# Fitting a nanobody to a DUF306 protein

A phenylalanine in a loop sat at the heart of this binding site, with an arginine and an aspartate close by in the sequence and several hydrophobic residues on strands alongside. The target was a DUF306 domain-containing protein from Pseudomonadaceae, and the binder was a nanobody. All structures and outcomes here came from computation, and no affinity was measured.

Target sequence: MARGKTSSRCARLALVALALTLTACTSTSPPPRELAGRYELVGVVEMGSQLLLHEQGTFEAVLYYGSLDIQGRGRWAMVDGQIELSERGLRAFFDGMRLVPSGNCLLVDMDTSTGCYRRR

Starting nanobody: QLQLQESGPGLVKPSETLSLTCTVSGGSVSGRNAINGWIRQPPGKGLEWIGHIYSDGSTKYNPSLENRVTISVDTSKNQFSLKLSSVTAADTAVYYCARVEFSGGFRIHRGQGTLVTVSS

Computed backbone of the complex, before any changes:
């Protein structure tokens, strides 16, 4: 059976239809392929992290603190110009994480600084 | 302001069980984006991660210690604990409780540490 896809169309057509009830915009664009790839957290003392963003909209992540190894996987999407990670279940350390694309970095907030997931 | 405080005996006899408690204040011990755990530093050596516990009660232990380690959470007391069985002098160290979480950014919390000496 065919699977329906929701297309993203924001109509900028002036007065094409009098049905103002149809002005709702729906966005279902695929994740930006240019942001897919492997990233490594840099410039952070005692912490390391690797992030893999797949073109298909999934992610894999690991965070290291000393010999501690926190792993996660789930989906990624663009939300308000930021990457948002989502995980299911009770072990969802990375769920809700926001990353800001900026040059060669995906920026992440730290306690006293801003971290960079640098593209490899 | 979330804070961690270790408590427990500073002296433990060989072959007995080392038992420490970490009291969480200024926040909940629970949190799906949080990992609570224990690290130690033997005299003159680097930090060694002992293990950690997720909000669903599952644990991950350092393989070198896993047969002797139990980490648990008491949500009613807002505490998590460490038990390390069959101790020897090699287990003498400063023990720290630690928490790694994502809450608007990466946050690392570590207690002040407590020296535990294993001696006859």
């Amino acid at each position: 059976m065919a699977r329906g896809k929701t297309s993203s169309r924001c109509a900028r057509l002036a007065l094409v239809a009098l049905a103002l009830t149809l002005t709702a915009c729906t966005s279902t664009s695929p994740p930006p392929r240019e942001l897919a790839g492997r990233y490594e957290l840099v410039g952070v003392v005692e912490m390391g992290s690797q992030l893999l963003l797949h073109e298909q909209g999934t992610f894999e992540a690991v965070l290291y603190y000393g010999s501690l190894d926190i792993q996660g996987r789930g989906r990624w999407a663009m939300v308000d110009g930021q990457i948002e990670l989502s995980e299911r279940g009770l072990r969802a350390f990375f769920d809700g994480m926001r990353l800001v694309p900026s040059g060669n970095c995906l920026l992440v907030d730290m306690d006293t600084s801003t971290g960079c997931y640098r593209r490899r | 302001q979330l804070q961690l405080q270790e408590s427990g005996p500073g002296l433990v006899k060989p072959s007995e069980t080392l038992s420490l408690t970490c009291t969480v204040s200024g926040g909940s011990v629970s949190g799906r984006n949080a990992i609570n755990g224990w690290i130690r530093q033997p005299p003159g050596k680097g930090l060694e991660w002992i293990g950690h516990i997720y909000s669903d009660g599952s644990t991950k232990y350092n393989p070198s210690l896993e047969n002797r380690v139990t980490i648990s959470v008491d949500t009613s007391k807002n505490q998590f604990s460490l038990k390390l069985s069959s101790v020897t002098a090699a287990d003498t160290a400063v023990y720290y409780c630690a928490r790694v979480e994502f809450s608007g950014g990466f946050r690392i919390h570590r207690g002040q540490g407590t020296l535990v000496t294993v001696s006859s």

Each candidate carried a mutation in the nanobody and was compared with the parent, the best design up to that point. Numbering runs sequentially along each chain, without an antibody scheme.

## 1. Lys60Glu

Lys60Glu, in CDR2, left predicted affinity about where it was. The lysine had formed a salt bridge with the target's Asp69, and the glutamate formed one with the target's Arg91 instead. With both charges within reach, one pairing apparently substituted for the other. The starting design remained the parent.

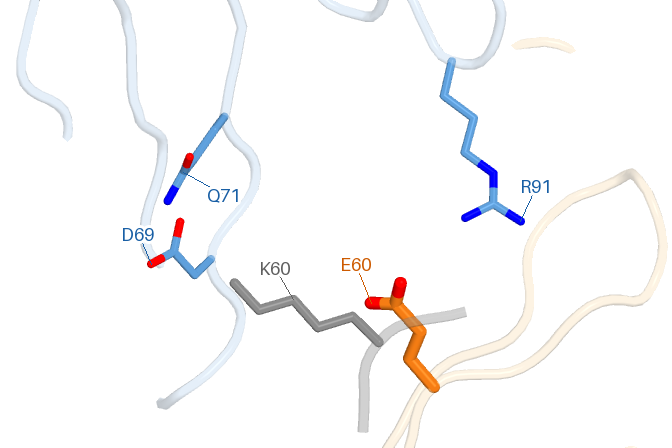
Lys60Glu, with the old side chain in gray, the new one in orange, and target residues Asp69, Gln71 and Arg91 in blue. Here and below, any dashes link polar atoms that lie close in one sampled model; the text counts only contacts that most of the models share.

## 2. Asn33Ile

The CDR1 mutation Asn33Ile ranked level with the parent and was not kept. Asparagine had hydrogen-bonded to the target backbone at Ala92, Phe93 and Asp95, whereas isoleucine retained only the packing against Phe93.

The pose shifted, breaking the salt bridges to the target's Asp69 and Asp95. New contacts may have compensated, including binder Tyr54 against target Phe93 and a backbone hydrogen bond from binder Gly104 to target Arg98.

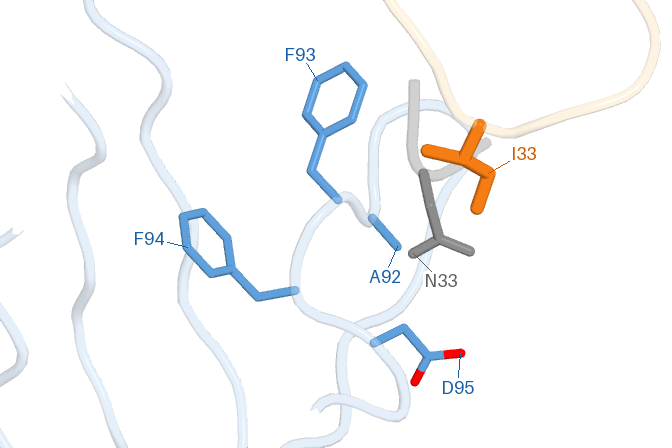
Asn33Ile beside the target's Ala92, Phe93, Phe94 and Asp95.

## 3. Phe106Asn

With Phe106Asn in CDR3, the candidate came out far behind in the prediction. The phenylalanine had nestled among the target's Met47, Leu63, Phe93, Met97, Val108 and Met110, while its backbone bonded to that of Asp109 and Asp111. The mutant could not be placed reliably, so its contacts are unknown. A small polar amide was probably a poor match for such an oily pocket.

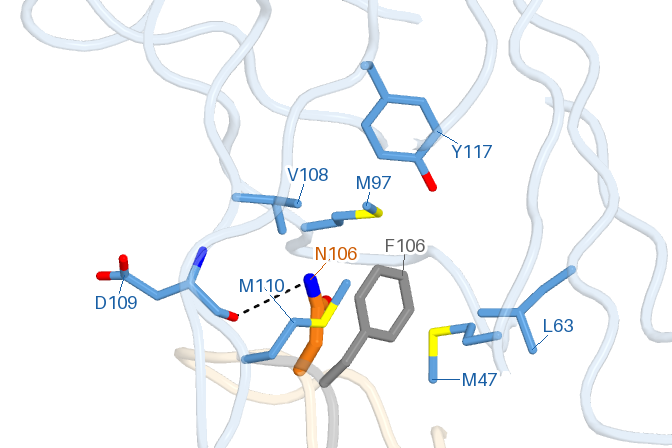
Phe106Asn among target residues including Met47, Leu63, Met97 and Val108.

## 4. Phe102Leu

Predicted affinity increased with Phe102Leu, also in CDR3. Phenylalanine had rested against the target's Met97, and leucine held that contact while also reaching Phe94. The smaller, branched side chain may have fitted this hydrophobic patch better than a flat ring. This candidate became the parent.

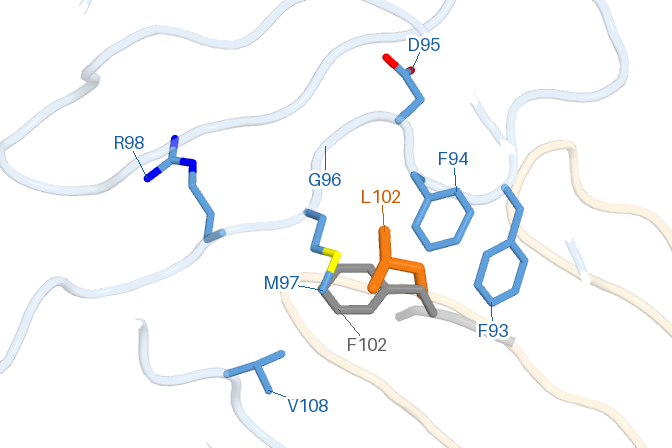
Phe102Leu with the target's Phe93 through Arg98 and Val108.

## 5. Lys60Ala

Lys60Ala made no real difference to the ranking, and the parent stayed. The lysine had engaged the target's Asp69 through a salt bridge and a hydrogen bond to its backbone, while alanine found no lasting partner. Binder Ile35 and Asp56 also lost touch with target Phe93 and Arg91, respectively. The charge pair seems to have contributed little, as often happens when water competes for both partners.

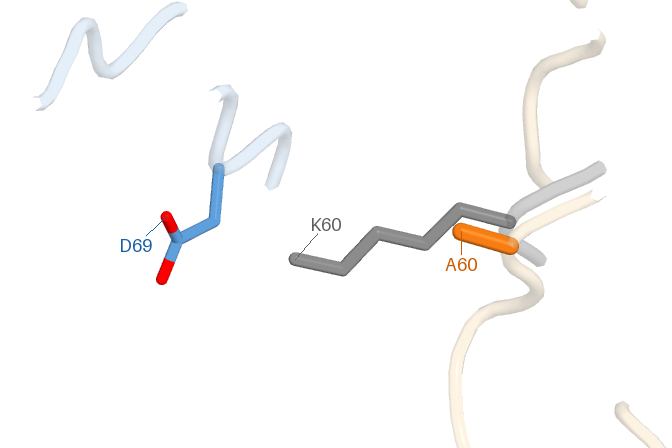
Lys60Ala next to the target's Asp69.

## 6. Asn33Trp

The candidate carrying Asn33Trp was expected to be a much weaker binder. Tryptophan lay against the target's Phe93 and Asp95 but gave up asparagine's hydrogen bonds to the backbone of that loop.

Around it, binder Tyr54 and Leu102 gained contact with target Phe93, binder Val100 lost it, and the salt bridge to target Asp69 broke. The bulky ring probably disturbed a polar fit that extra packing could not replace.

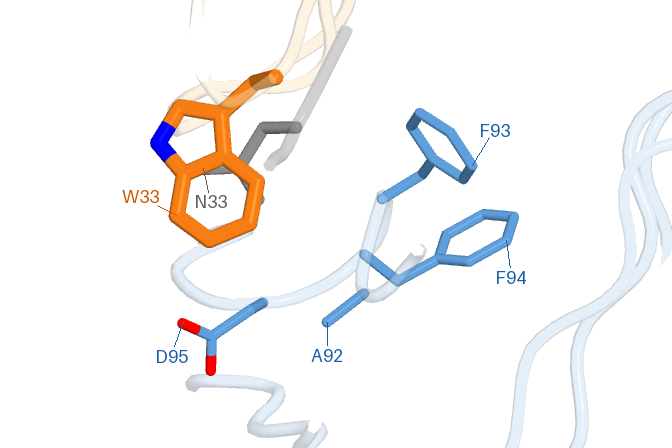
Asn33Trp alongside target residues Ala92 through Asp95.

## 7. Asn33Val

Asn33Val ranked lower than the parent. Valine only grazed the target's Ala92 and Phe93, and its side chain could not hydrogen-bond to their backbone. Binder Arg32, Asp56 and Lys60 lost contacts too, although framework Arg110 gained a salt bridge with target Glu46.

Losing the amide's bonds is a plausible cause. Isoleucine had lost them without penalty, but in an earlier parent and with a shifted pose that may have made up the difference.

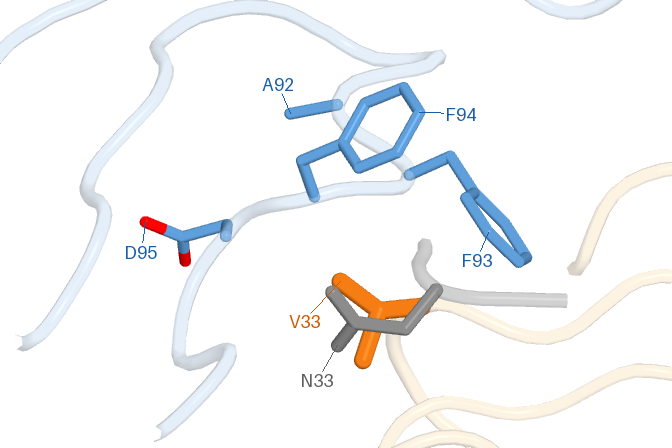
Asn33Val with the target's Ala92, Phe93, Phe94 and Asp95.

## 8. Ile108Val

Predicted affinity held steady with Ile108Val in CDR3, which was not carried forward. Isoleucine had touched the target's Met47 and Tyr65, and valine, one carbon smaller, reached only Tyr65. The Met47 contact from this position therefore looked dispensable.

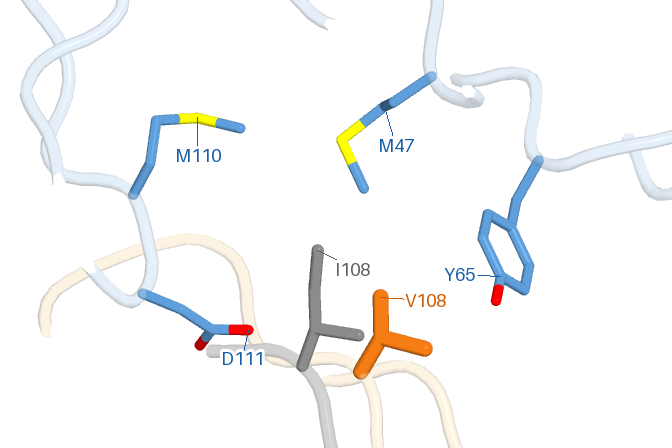
Ile108Val near target residues Met47, Tyr65, Met110 and Asp111.

## 9. Ser55Ala

Ser55Ala, in CDR2, came out even with the parent in the prediction and was set aside. In that parent the serine merely brushed the target's Leu90, and alanine made no consistent contact. There was apparently little to lose by removing the hydroxyl.

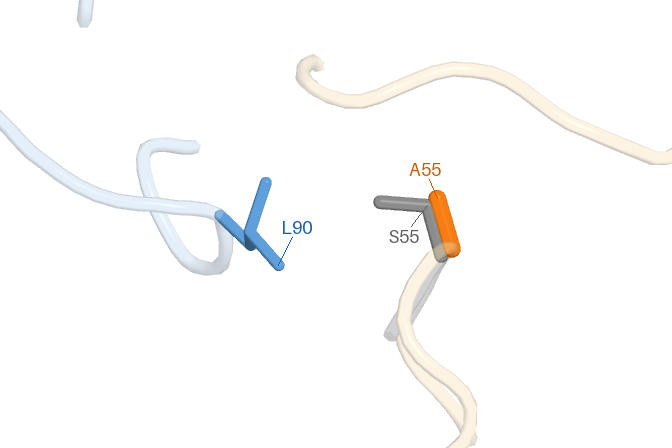
Ser55Ala beside the target's Leu90.

## 10. Phe106Leu

Phe106Leu was expected neither to enhance nor to reduce affinity, so phenylalanine stayed. Leucine preserved the contacts with the target's Leu63 and Phe93 and the backbone hydrogen bond with Asp109. It traded the target's Met97, Val108 and Tyr117 for Met47 and Met110. Set beside the asparagine result, this suggests that the pocket needed a sizeable hydrophobic group, though not necessarily an aromatic one.

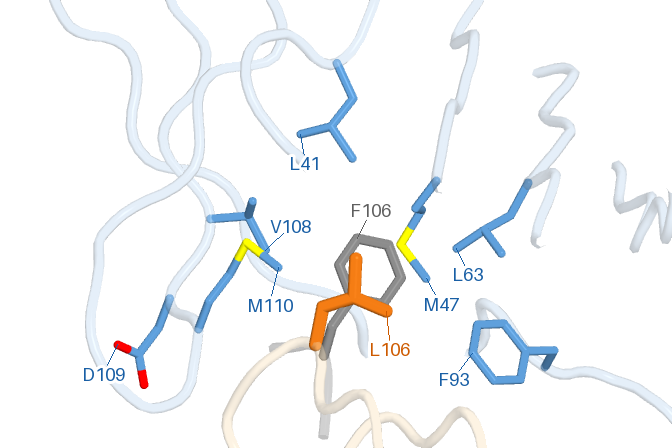
Phe106Leu among target residues including Met47, Leu63, Phe93 and Met110.

## 11. Tyr54Pro

The ranking was essentially unchanged by Tyr54Pro in CDR2, and the parent was retained. Tyrosine had leaned against the target's Arg91, whereas proline had no persistent contact. Binder Asp56 meanwhile formed a salt bridge with that arginine, which may have offset the loss of the ring.

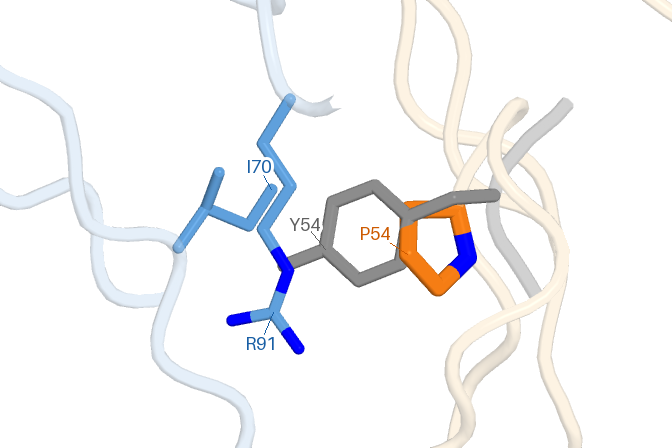
Tyr54Pro with target residues Ile70 and Arg91.

## 12. Asp56Ser

Asp56Ser, in the same loop, came out ahead in the prediction. Aspartate had sat against the target's Leu90 and Arg91. Serine stayed against Leu90 and added a hydrogen bond to its backbone, while binder Ser58 also met Leu90 and the backbone of binder Thr59 bonded to Arg91.

A small hydroxyl, able to donate a hydrogen bond as a carboxylate cannot, may have let CDR2 settle more snugly. That seemingly outweighed contacts lost by binder Arg32, Asn33 and Ile35. The mutation joined Phe102Leu in the new parent.

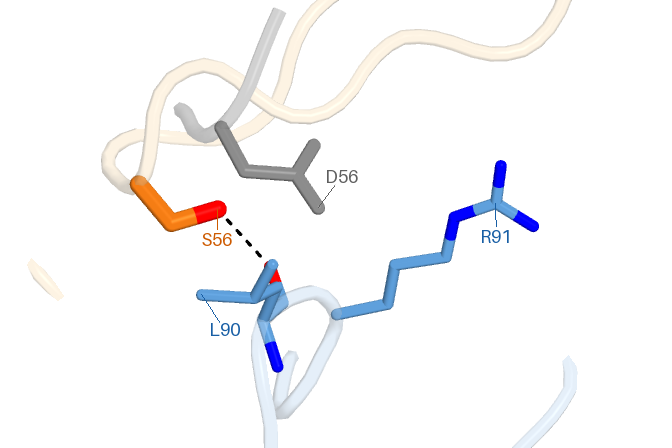
Asp56Ser next to the target's Leu90 and Arg91.

## 13. Arg32Ser

With Arg32Ser in CDR1, the candidate was expected to bind about as well as the parent and did not replace it. The arginine's salt bridge to the target's Asp95 disappeared, and serine established nothing stable in its place. Like the charge pair at binder position 60, this one appeared to matter little.

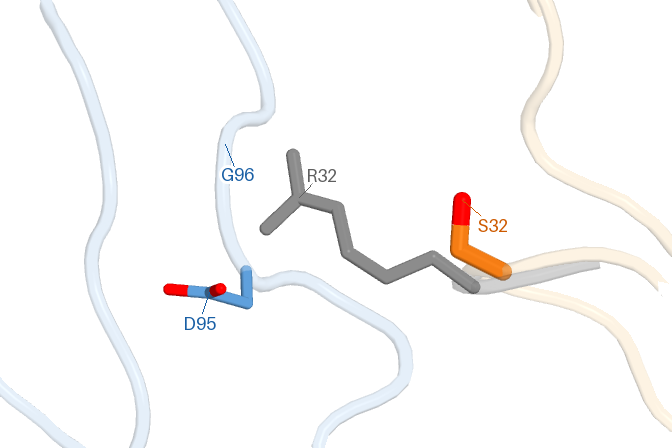
Arg32Ser near target residues Asp95 and Gly96.

## 14. Thr59Ile

Thr59Ile ranked alongside the parent and was not adopted. Both threonine and isoleucine hydrogen-bonded to the target's Arg91 through their own backbone. Because this CDR2 contact used the main chain, the side chain's identity was probably of little consequence.

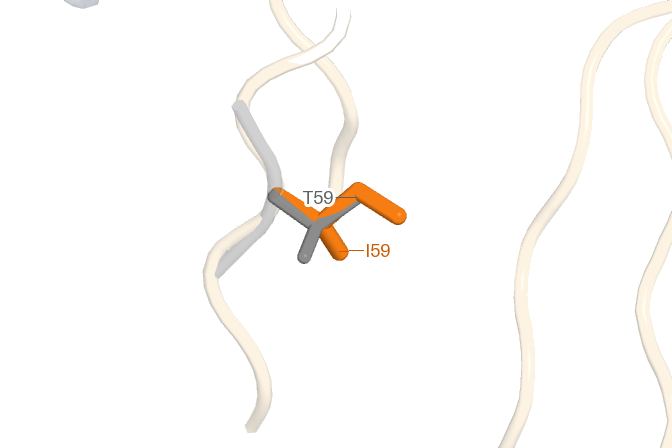
Thr59Ile, with no target residue near enough to be drawn.

## 15. Arg32His

Arg32His brought no appreciable change in predicted affinity, leaving the parent in place. Histidine replaced the salt bridge to the target's Asp95 with a hydrogen bond. Arginine, histidine and serine all fared alike, which suggests that no particular interaction was needed from this side chain.

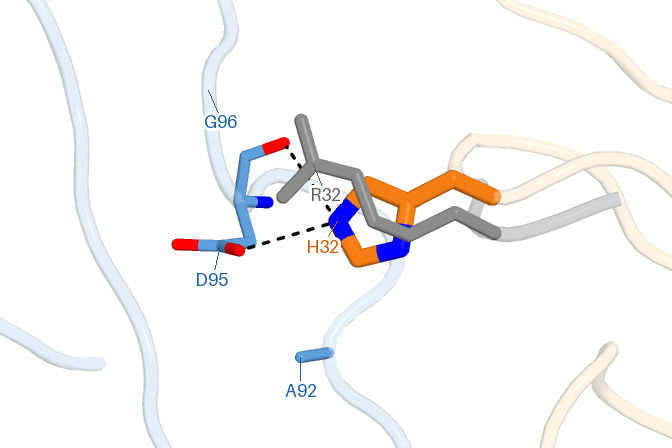
Arg32His with the target's Ala92, Asp95 and Gly96.

## 16. Gly104Arg

Gly104Arg, in CDR3, was expected to enhance affinity and was kept. Glycine had made only glancing contact with the target's Asp109. Arginine hydrogen-bonded to that residue through its own backbone, and binder Leu102 gained contact with Asp109 as well. Despite the opposite charges, no salt bridge appeared. Replacing a flexible glycine may have steadied the loop, but the contacts do not explain what the arginine side chain itself added.

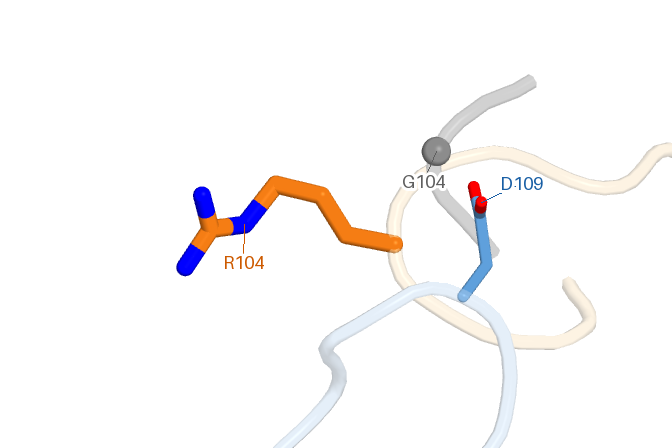
Gly104Arg beside the target's Asp109.

## The final design

The best design overall was Asp56Ser + Phe102Leu + Gly104Arg. It ranked far higher than the starting nanobody, and its interface was predicted with confidence.

Final nanobody: QLQLQESGPGLVKPSETLSLTCTVSGGSVSGRNAINGWIRQPPGKGLEWIGHIYSSGSTKYNPSLENRVTISVDTSKNQFSLKLSSVTAADTAVYYCARVELSRGFRIHRGQGTLVTVSS

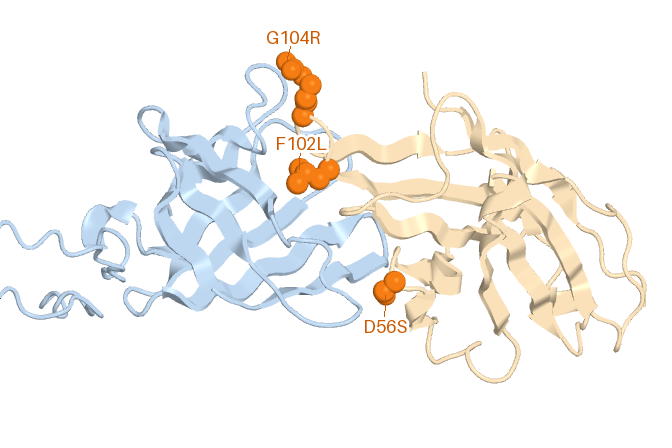
The whole final complex, with the target in pale blue, the nanobody in pale orange and the side chains changed by Asp56Ser + Phe102Leu + Gly104Arg as orange spheres.

## What this target wants from a binder

The predictions favored a hydrophobic anchor at binder position 106, either phenylalanine or leucine, in the pocket around the target's Leu63 and Phe93. Nearby in CDR3, they preferred leucine to phenylalanine at 102, against target Met97, and arginine to glycine at 104, beside target Asp109. Isoleucine or valine served at binder position 108 against target Tyr65. Binder Ile35, Trp49, His52 and Val100 covered the target's Leu68 and Ile70, although those positions were never varied.

Along the target loop from Leu90 to Asp95, the predictions favored compact polar side chains that bond to the backbone, namely the binder's Asn33 and Ser56. Salt bridges from binder positions 32 and 60 looked optional, and positions 54, 55 and 59 tolerated the mutations tried.

The changes to avoid, on these predictions, were a small polar residue at binder position 106 and hydrophobic replacements for binder Asn33, which at best broke even and, with bulky tryptophan, fell far behind.